# Editing an antibody Fv against KhpA

The target was the RNA-binding protein KhpA from Clostridia.

Target sequence: MADLNKLLTDISRSIVDDPDGVTVTEISNENGTVCFELNVSENDVGKVIGRHGRIAKAIRMVMKAAASTEGKRVSVDIR

Starting Fv, numbered sequentially along each chain: VH: QVQLVQSGAEVRKPGASVKVSCKASGDSFRSSRFSWVRQAPGQGLEWMGSIVVISGRTAYAQKFQGRVTITADESTSTAYMELSSLRSEDTAIYYCARNPLSGSGLNSWGKGTLVTVSS VL: DIQMTQSPSTLSASIGDRVTITCRASEGIIYLLAWYQQKPGKAPKLLIYKADTLQSGAPSRFSGSGSGTDFTLTISSLQPDDFATYYCQQYFDGVWTFGGGTKLEIK

Predicted complex (target, then binder):
Amino acid sequence: MADLNKLLTDISRSIVDDPDGVTVTEISNENGTVCFELNVSENDVGKVIGRHGRIAKAIRMVMKAAASTEGKRVSVDIR
Amino acid sequence: QVQLVQSGAEVRKPGASVKVSCKASGDSFRSSRFSWVRQAPGQGLEWMGSIVVISGRTAYAQKFQGRVTITADESTSTAYMELSSLRSEDTAIYYCARNPLSGSGLNSWGKGTLVTVSS
Amino acid sequence: DIQMTQSPSTLSASIGDRVTITCRASEGIIYLLAWYQQKPGKAPKLLIYKADTLQSGAPSRFSGSGSGTDFTLTISSLQPDDFATYYCQQYFDGVWTFGGGTKLEIK
């Protein structure tokens, strides 16, 4: 497995103001789909979502591409 | 619990620059975002920009882009705001304000620095 | 930049009244909104953040609500100490903005 947890963590830490507040939790990994929960500090929630959801969409697209190289699907829930 | 002490009042002519300082007390300088907020006489609050101390990352309101520079000096626990190409409409009280990176709104404020721009 | 529109710009009310001040964002900010109180000659003071979380030390008669684009600040029973100007402020991303303010005058 490419380290999808590390990828999501690294991307998120690069975007936020509080890298120490970033937590990525794998909440399921079944039938070729890996589901992550992304938590960030309160003042970083908007940065990870972005105006019109553009940043969240970009994160999900990158994760989708990385997961597909392993024959997997991925979902990201931003909390 | 974070106290912010700002530099004294300034008088400038149009076209000049001004640099205002904001010294923070307490142990949280690196884990802070410092914002600069101005208020012209009889007017509302206007956010100018901010700096995240630990990363050096800045953000500026579109209105001030190109005229404002915000910096921080960890060795002195001091944030700075420099505004260039001053005009009379820049006459205002300039506040520094701080929030922790972990969350919250601007929960610490300086007393403000009056900058007067007159010909 | 995300624009914040406050209404009303001025509000007159009597001691004991329930007072409501509104704030509208030009685009969705989820719940990333703060309210500040400012008295003449003083720096602003944080009252509420996350739209509805009361800042430590703020009186419990203040409450906030809303999400998305529409937000309200409520004072349940107006006191003399509440004579001030109130500002909303969005902190959705890196560029923040204040509303134009609401001046609360006591009749």

Every structure and binding effect described here was predicted by computer rather than measured.

## Heavy-chain p.Gly103Ser

The heavy-chain p.Gly103Ser candidate was predicted to bind about as strongly as its parent, the starting design. Glycine and serine alike only grazed target Glu42 and Asn43 from CDR-H3. Elsewhere, light-chain Phe92 gained a backbone hydrogen bond with target Gly46, while light-chain Tyr91 lost its hydrogen bond to target Glu42. The edit was not kept.

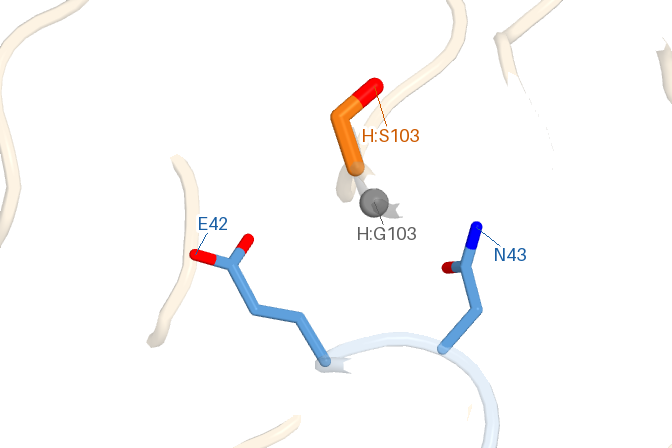
Heavy-chain p.Gly103Ser near target Glu42 and Asn43, with the old residue in gray, the new in orange and the target's residues in blue. In every panel, a dashed line is a polar contact in that particular model; a bond that most other predictions lack is treated as absent in the text.

## Light-chain p.Phe92Ile

With light-chain p.Phe92Ile, predicted recognition of KhpA was poorer than in the parent. This CDR-L3 phenylalanine had lain across target Gly46, Ile49, Gly50 and Arg51, where a helix gives way to a loop. Isoleucine reached only Arg51.

Light-chain Ile30 picked up contact with target Ile49, but hydrogen bonds were lost from heavy-chain Arg57 to target Ile15 and from light-chain Tyr91 to target Glu42. A broad ring probably covers this glycine-rich surface better than a smaller, branched side chain. Phenylalanine stayed.

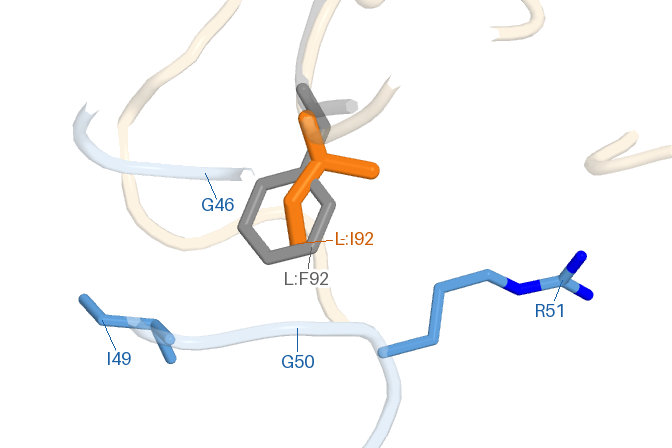
Light-chain p.Phe92Ile with target Gly46, Ile49, Gly50 and Arg51.

## Heavy-chain p.Arg33Phe

What heavy-chain p.Arg33Phe produced was essentially unaltered predicted binding. In CDR-H1, arginine had formed a salt bridge with target Asp17 while sitting near the positive target Lys47. Phenylalanine instead rested against target Asp17 and Asn43. Heavy-chain Leu101 lost contact with that aspartate, and heavy-chain Arg57 lost its hydrogen bond to target Ile15. Removing an attraction and a repulsion together may have roughly balanced out. The parent was retained.

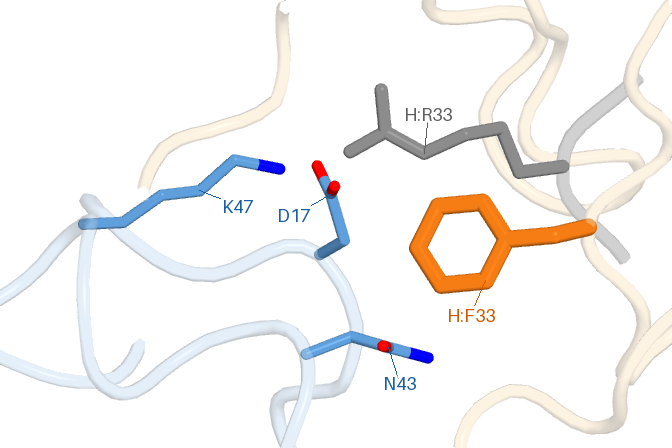
Heavy-chain p.Arg33Phe with target Asp17, Asn43 and Lys47.

## Heavy-chain p.Val52Ala

Heavy-chain p.Val52Ala seemed not to matter for computed binding. Alanine touched target Asp17 from CDR-H2 as valine had, suggesting that valine's extra methyl groups added little. The edit was set aside.

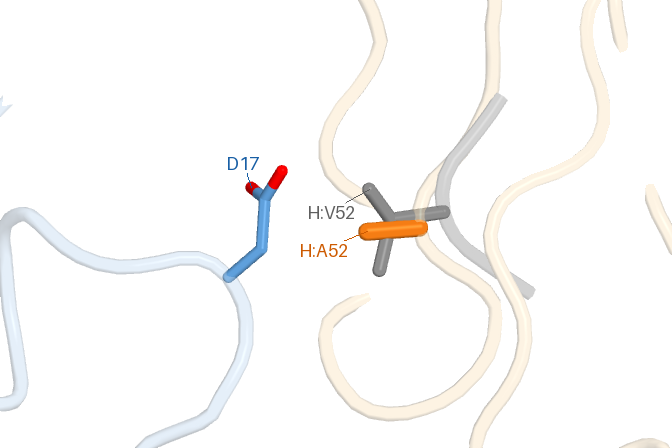
Heavy-chain p.Val52Ala beside target Asp17.

## Light-chain p.Tyr49Leu

Light-chain p.Tyr49Leu brought no real change in predicted binding. This framework tyrosine had only skimmed target Glu42, and leucine made no lasting target contact, as might be expected at the rim of an interface. Light-chain Phe92 gained a backbone hydrogen bond with target Gly46, and light-chain Asp93 lost touch with target Arg51. Tyrosine remained.

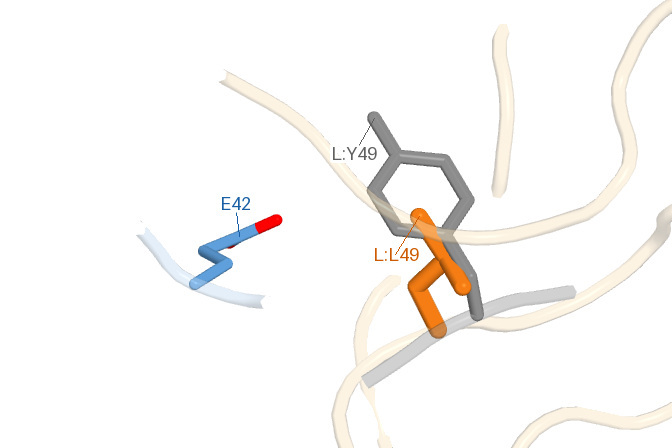
Light-chain p.Tyr49Leu with target Glu42.

## Light-chain p.Glu27His

As far as modelled binding went, light-chain p.Glu27His was neutral. This CDR-L1 position traded a salt bridge with target Arg51 for packing against target His52. Contacts also disappeared between light-chain Phe92 and target Ile49, and between light-chain Asp93 and target Arg51. The histidine contact may have offset these losses, but the parent stood.

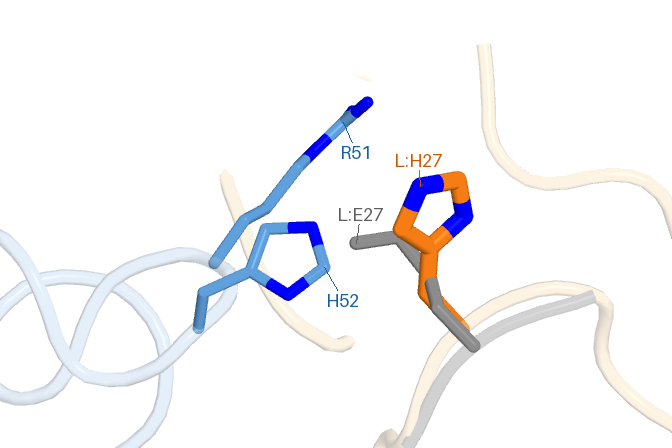
Light-chain p.Glu27His with target Arg51 and His52.

## Heavy-chain p.Val52Arg

The heavy-chain p.Val52Arg candidate was predicted to bind far less strongly than the parent. Valine had sat against target Asp17, but with arginine the complex could not be modelled reliably, leaving no new contacts to interpret.

Although arginine can pair with aspartate, it may have been too bulky for a site that accepted valine and alanine, or added too much positive charge alongside heavy-chain Arg33 and Arg57. It was discarded.

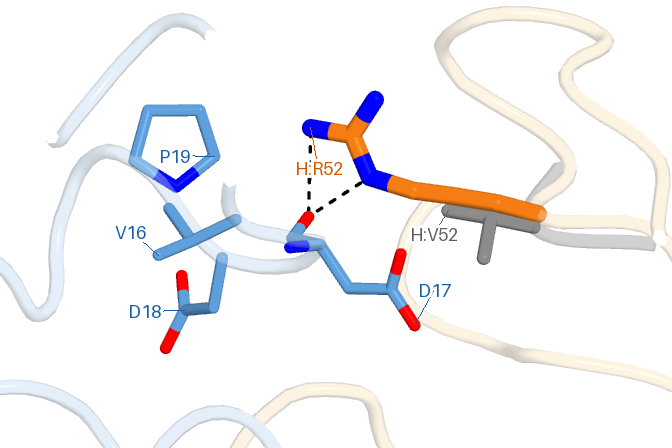
Heavy-chain p.Val52Arg with target Val16, Asp17, Asp18 and Pro19.

## Light-chain p.Leu32Met

With light-chain p.Leu32Met, predicted recognition of KhpA improved over the parent. The CDR-L1 leucine had made only glancing contact with target Glu42, Val45 and Gly46, whereas methionine settled against target Asn43 and Val45. Light-chain Ile30 also reached that valine, although light-chain Tyr91 lost its hydrogen bond to target Glu42.

Methionine is longer than leucine and unbranched, which probably let it follow the helical surface more closely. This candidate became the parent.

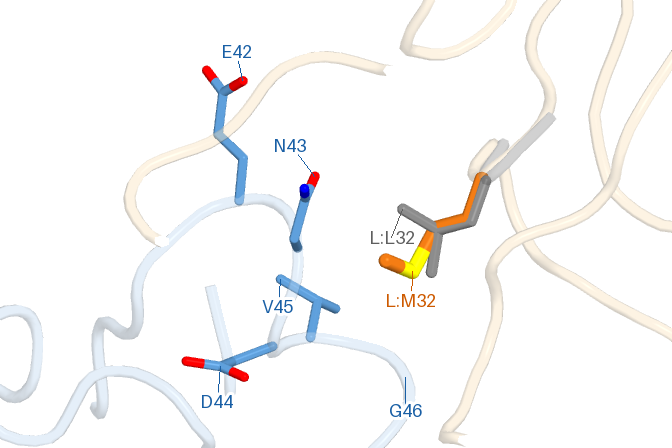
Light-chain p.Leu32Met alongside target Glu42 through Gly46.

## Light-chain p.Lys50Ser

Light-chain p.Lys50Ser produced much weaker predicted binding. In the new parent, this CDR-L2 lysine lay against target Glu42 and formed a salt bridge with it. Serine held no stable contact with KhpA. Short and uncharged, it presumably could replace neither lysine's reach nor its attraction to the carboxylate. Lysine was kept.

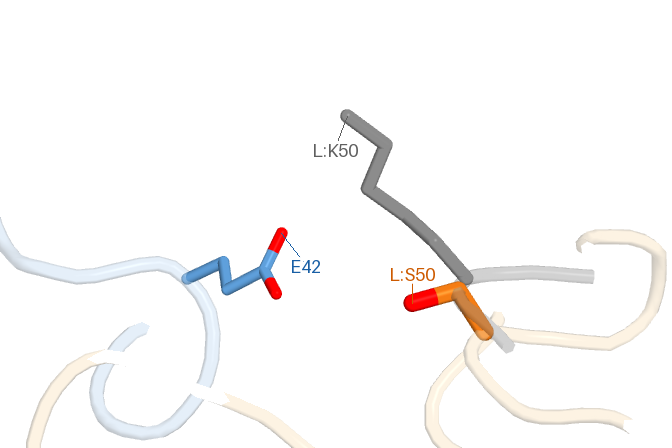
Light-chain p.Lys50Ser with target Glu42.

## Heavy-chain p.Arg57Gln

Heavy-chain p.Arg57Gln appeared to make little difference to predicted binding. The CDR-H2 arginine had made a hydrogen bond to the backbone of target Val16 and a salt bridge with target Asp17, while glutamine had no persistent target contact.

Heavy-chain Arg33 also ceased to sit near target Lys47, so reduced repulsion may have compensated. A salt bridge in a model is evidently not always essential. The edit was not carried forward.

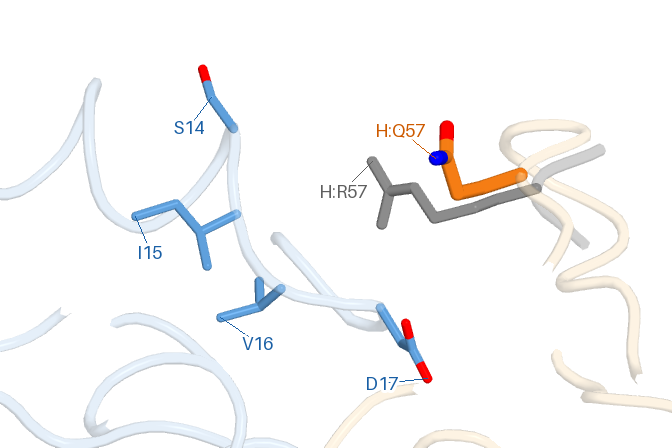
Heavy-chain p.Arg57Gln with target Ser14, Ile15, Val16 and Asp17.

## Light-chain p.Gly94Thr

Light-chain p.Gly94Thr gave no appreciable change in computed binding. Both residues merely brushed target Lys47 from CDR-L3. Neighbouring light-chain Asp93 gained a salt bridge with target Arg51 without evident benefit, and glycine stayed.

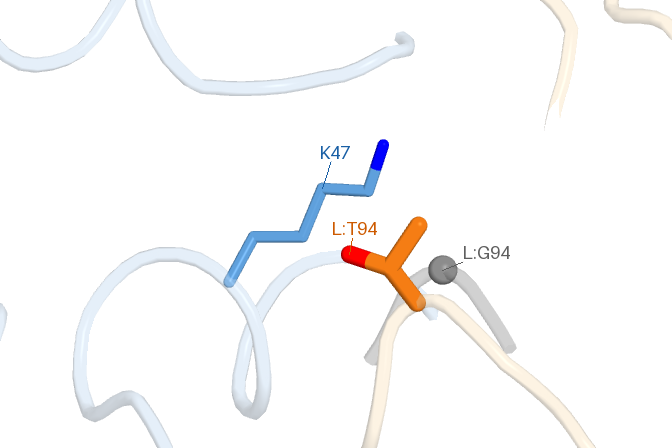
Light-chain p.Gly94Thr near target Lys47.

## Heavy-chain p.Gly103Ser with light-chain Met32

For predicted binding, heavy-chain p.Gly103Ser was neutral on this parent too. Where glycine had lightly touched target Glu42 and Asn43, serine now made a backbone hydrogen bond to Asn43. Such bonds compete with bonds to water, which may explain the lack of gain. The edit was again left out.

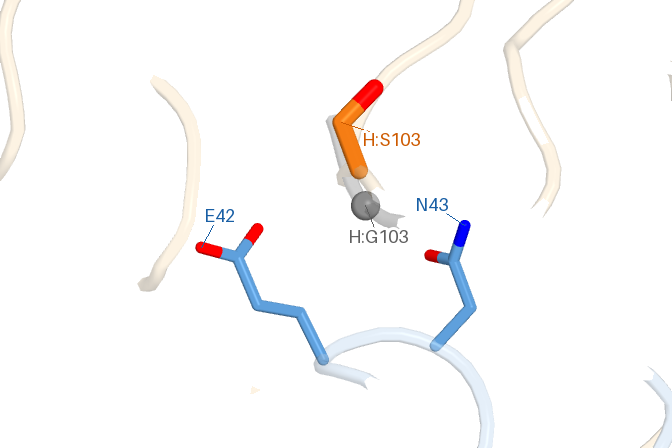
Heavy-chain p.Gly103Ser beside target Glu42 and Asn43.

## Light-chain p.Asp93Asn

The light-chain p.Asp93Asn candidate was expected to bind about as strongly as the parent. Aspartate had leaned on target Arg51, while asparagine only grazed target Gly46, Lys47 and Arg51. Neither the charge nor that packing seemed important at this CDR-L3 position. The parent was unchanged.

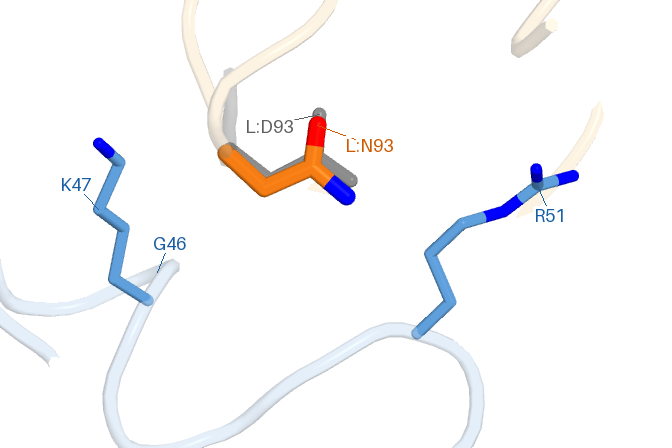
Light-chain p.Asp93Asn with target Gly46, Lys47 and Arg51.

## Heavy-chain p.Ser102Glu

With heavy-chain p.Ser102Glu, modelled recognition was about equal to the parent's. Either residue joined the CDR-H3 backbone to the backbone of target Glu42 through a hydrogen bond. That bond does not involve the side chain, which probably explains the tolerance. Serine was retained.

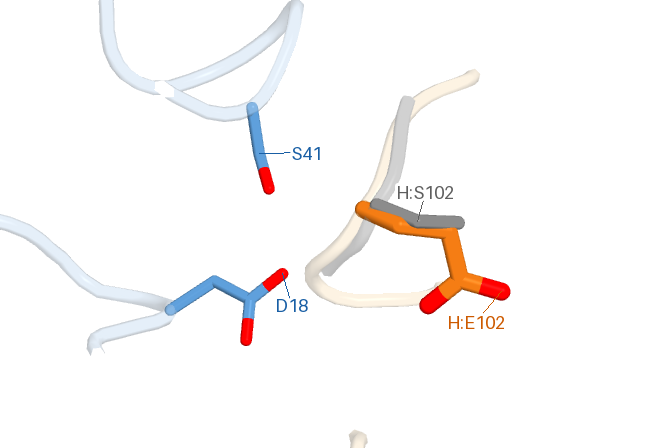
Heavy-chain p.Ser102Glu with target Asp18 and Ser41.

## Heavy-chain p.Arg33Lys

What heavy-chain p.Arg33Lys produced was tighter predicted binding. Like arginine, lysine formed a salt bridge with target Asp17 and lay near target Lys47. Elsewhere, light-chain Glu27 gained contact with target His52.

The unchanged local contacts do not explain the improvement. Since phenylalanine had been neutral on the earlier parent, charge alone seems an unlikely answer, though lysine's smaller charged tip may have fitted better. The edit was kept.

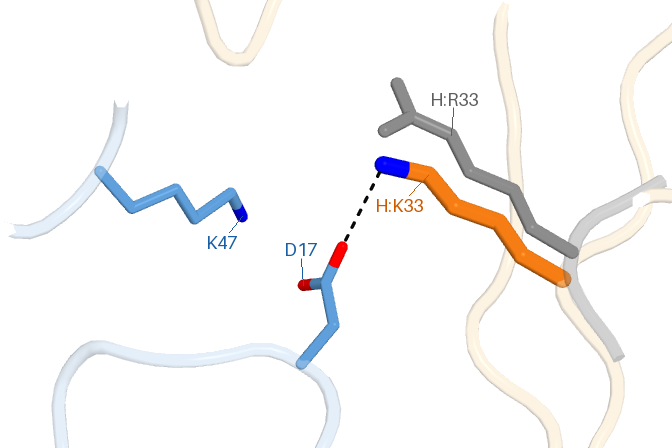
Heavy-chain p.Arg33Lys with target Asp17 and Lys47.

## Light-chain p.Leu32Met plus heavy-chain p.Arg33Lys

The best design overall carried these two edits. It was predicted to bind better than the starting Fv, and its interface was modelled with confidence.

Final Fv: VH: QVQLVQSGAEVRKPGASVKVSCKASGDSFRSSKFSWVRQAPGQGLEWMGSIVVISGRTAYAQKFQGRVTITADESTSTAYMELSSLRSEDTAIYYCARNPLSGSGLNSWGKGTLVTVSS VL: DIQMTQSPSTLSASIGDRVTITCRASEGIIYMLAWYQQKPGKAPKLLIYKADTLQSGAPSRFSGSGSGTDFTLTISSLQPDDFATYYCQQYFDGVWTFGGGTKLEIK

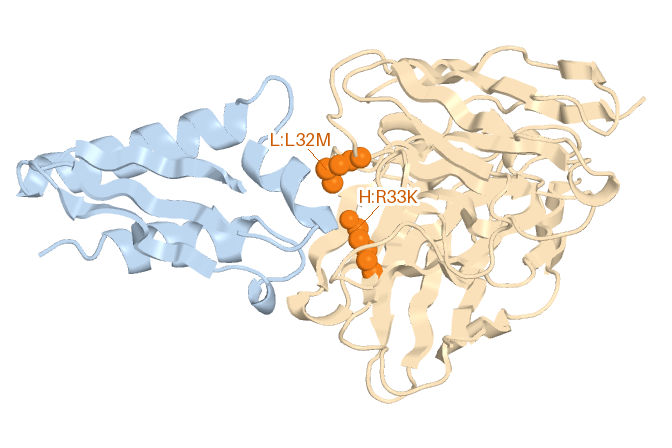
The whole final complex, with KhpA in pale blue, the Fv in pale orange and the side chains that differ from the start as orange spheres.

## What KhpA wants from a binder

The predictions favor a light chain that closely covers the target from Glu42 to Arg51. They point to a long, positive side chain at light-chain position 50 to meet target Glu42, flexible methionine at light-chain position 32 against target Asn43 and Val45, and a broad aromatic ring at light-chain position 92 where the helix meets the loop.

Around target Asp17, they favor lysine at heavy-chain position 33 and a small residue, valine or alanine, at heavy-chain position 52. Heavy-chain Arg57 also engaged this patch, but glutamine could stand in for it. Extra polar contacts from the edits at heavy-chain position 103 and light-chain position 94 brought no predicted gain.

On this computed evidence, the changes to avoid are shortening light-chain Lys50 to serine, replacing the light-chain Phe92 ring with isoleucine, and putting a bulky arginine at heavy-chain position 52, however inviting the nearby aspartate looks.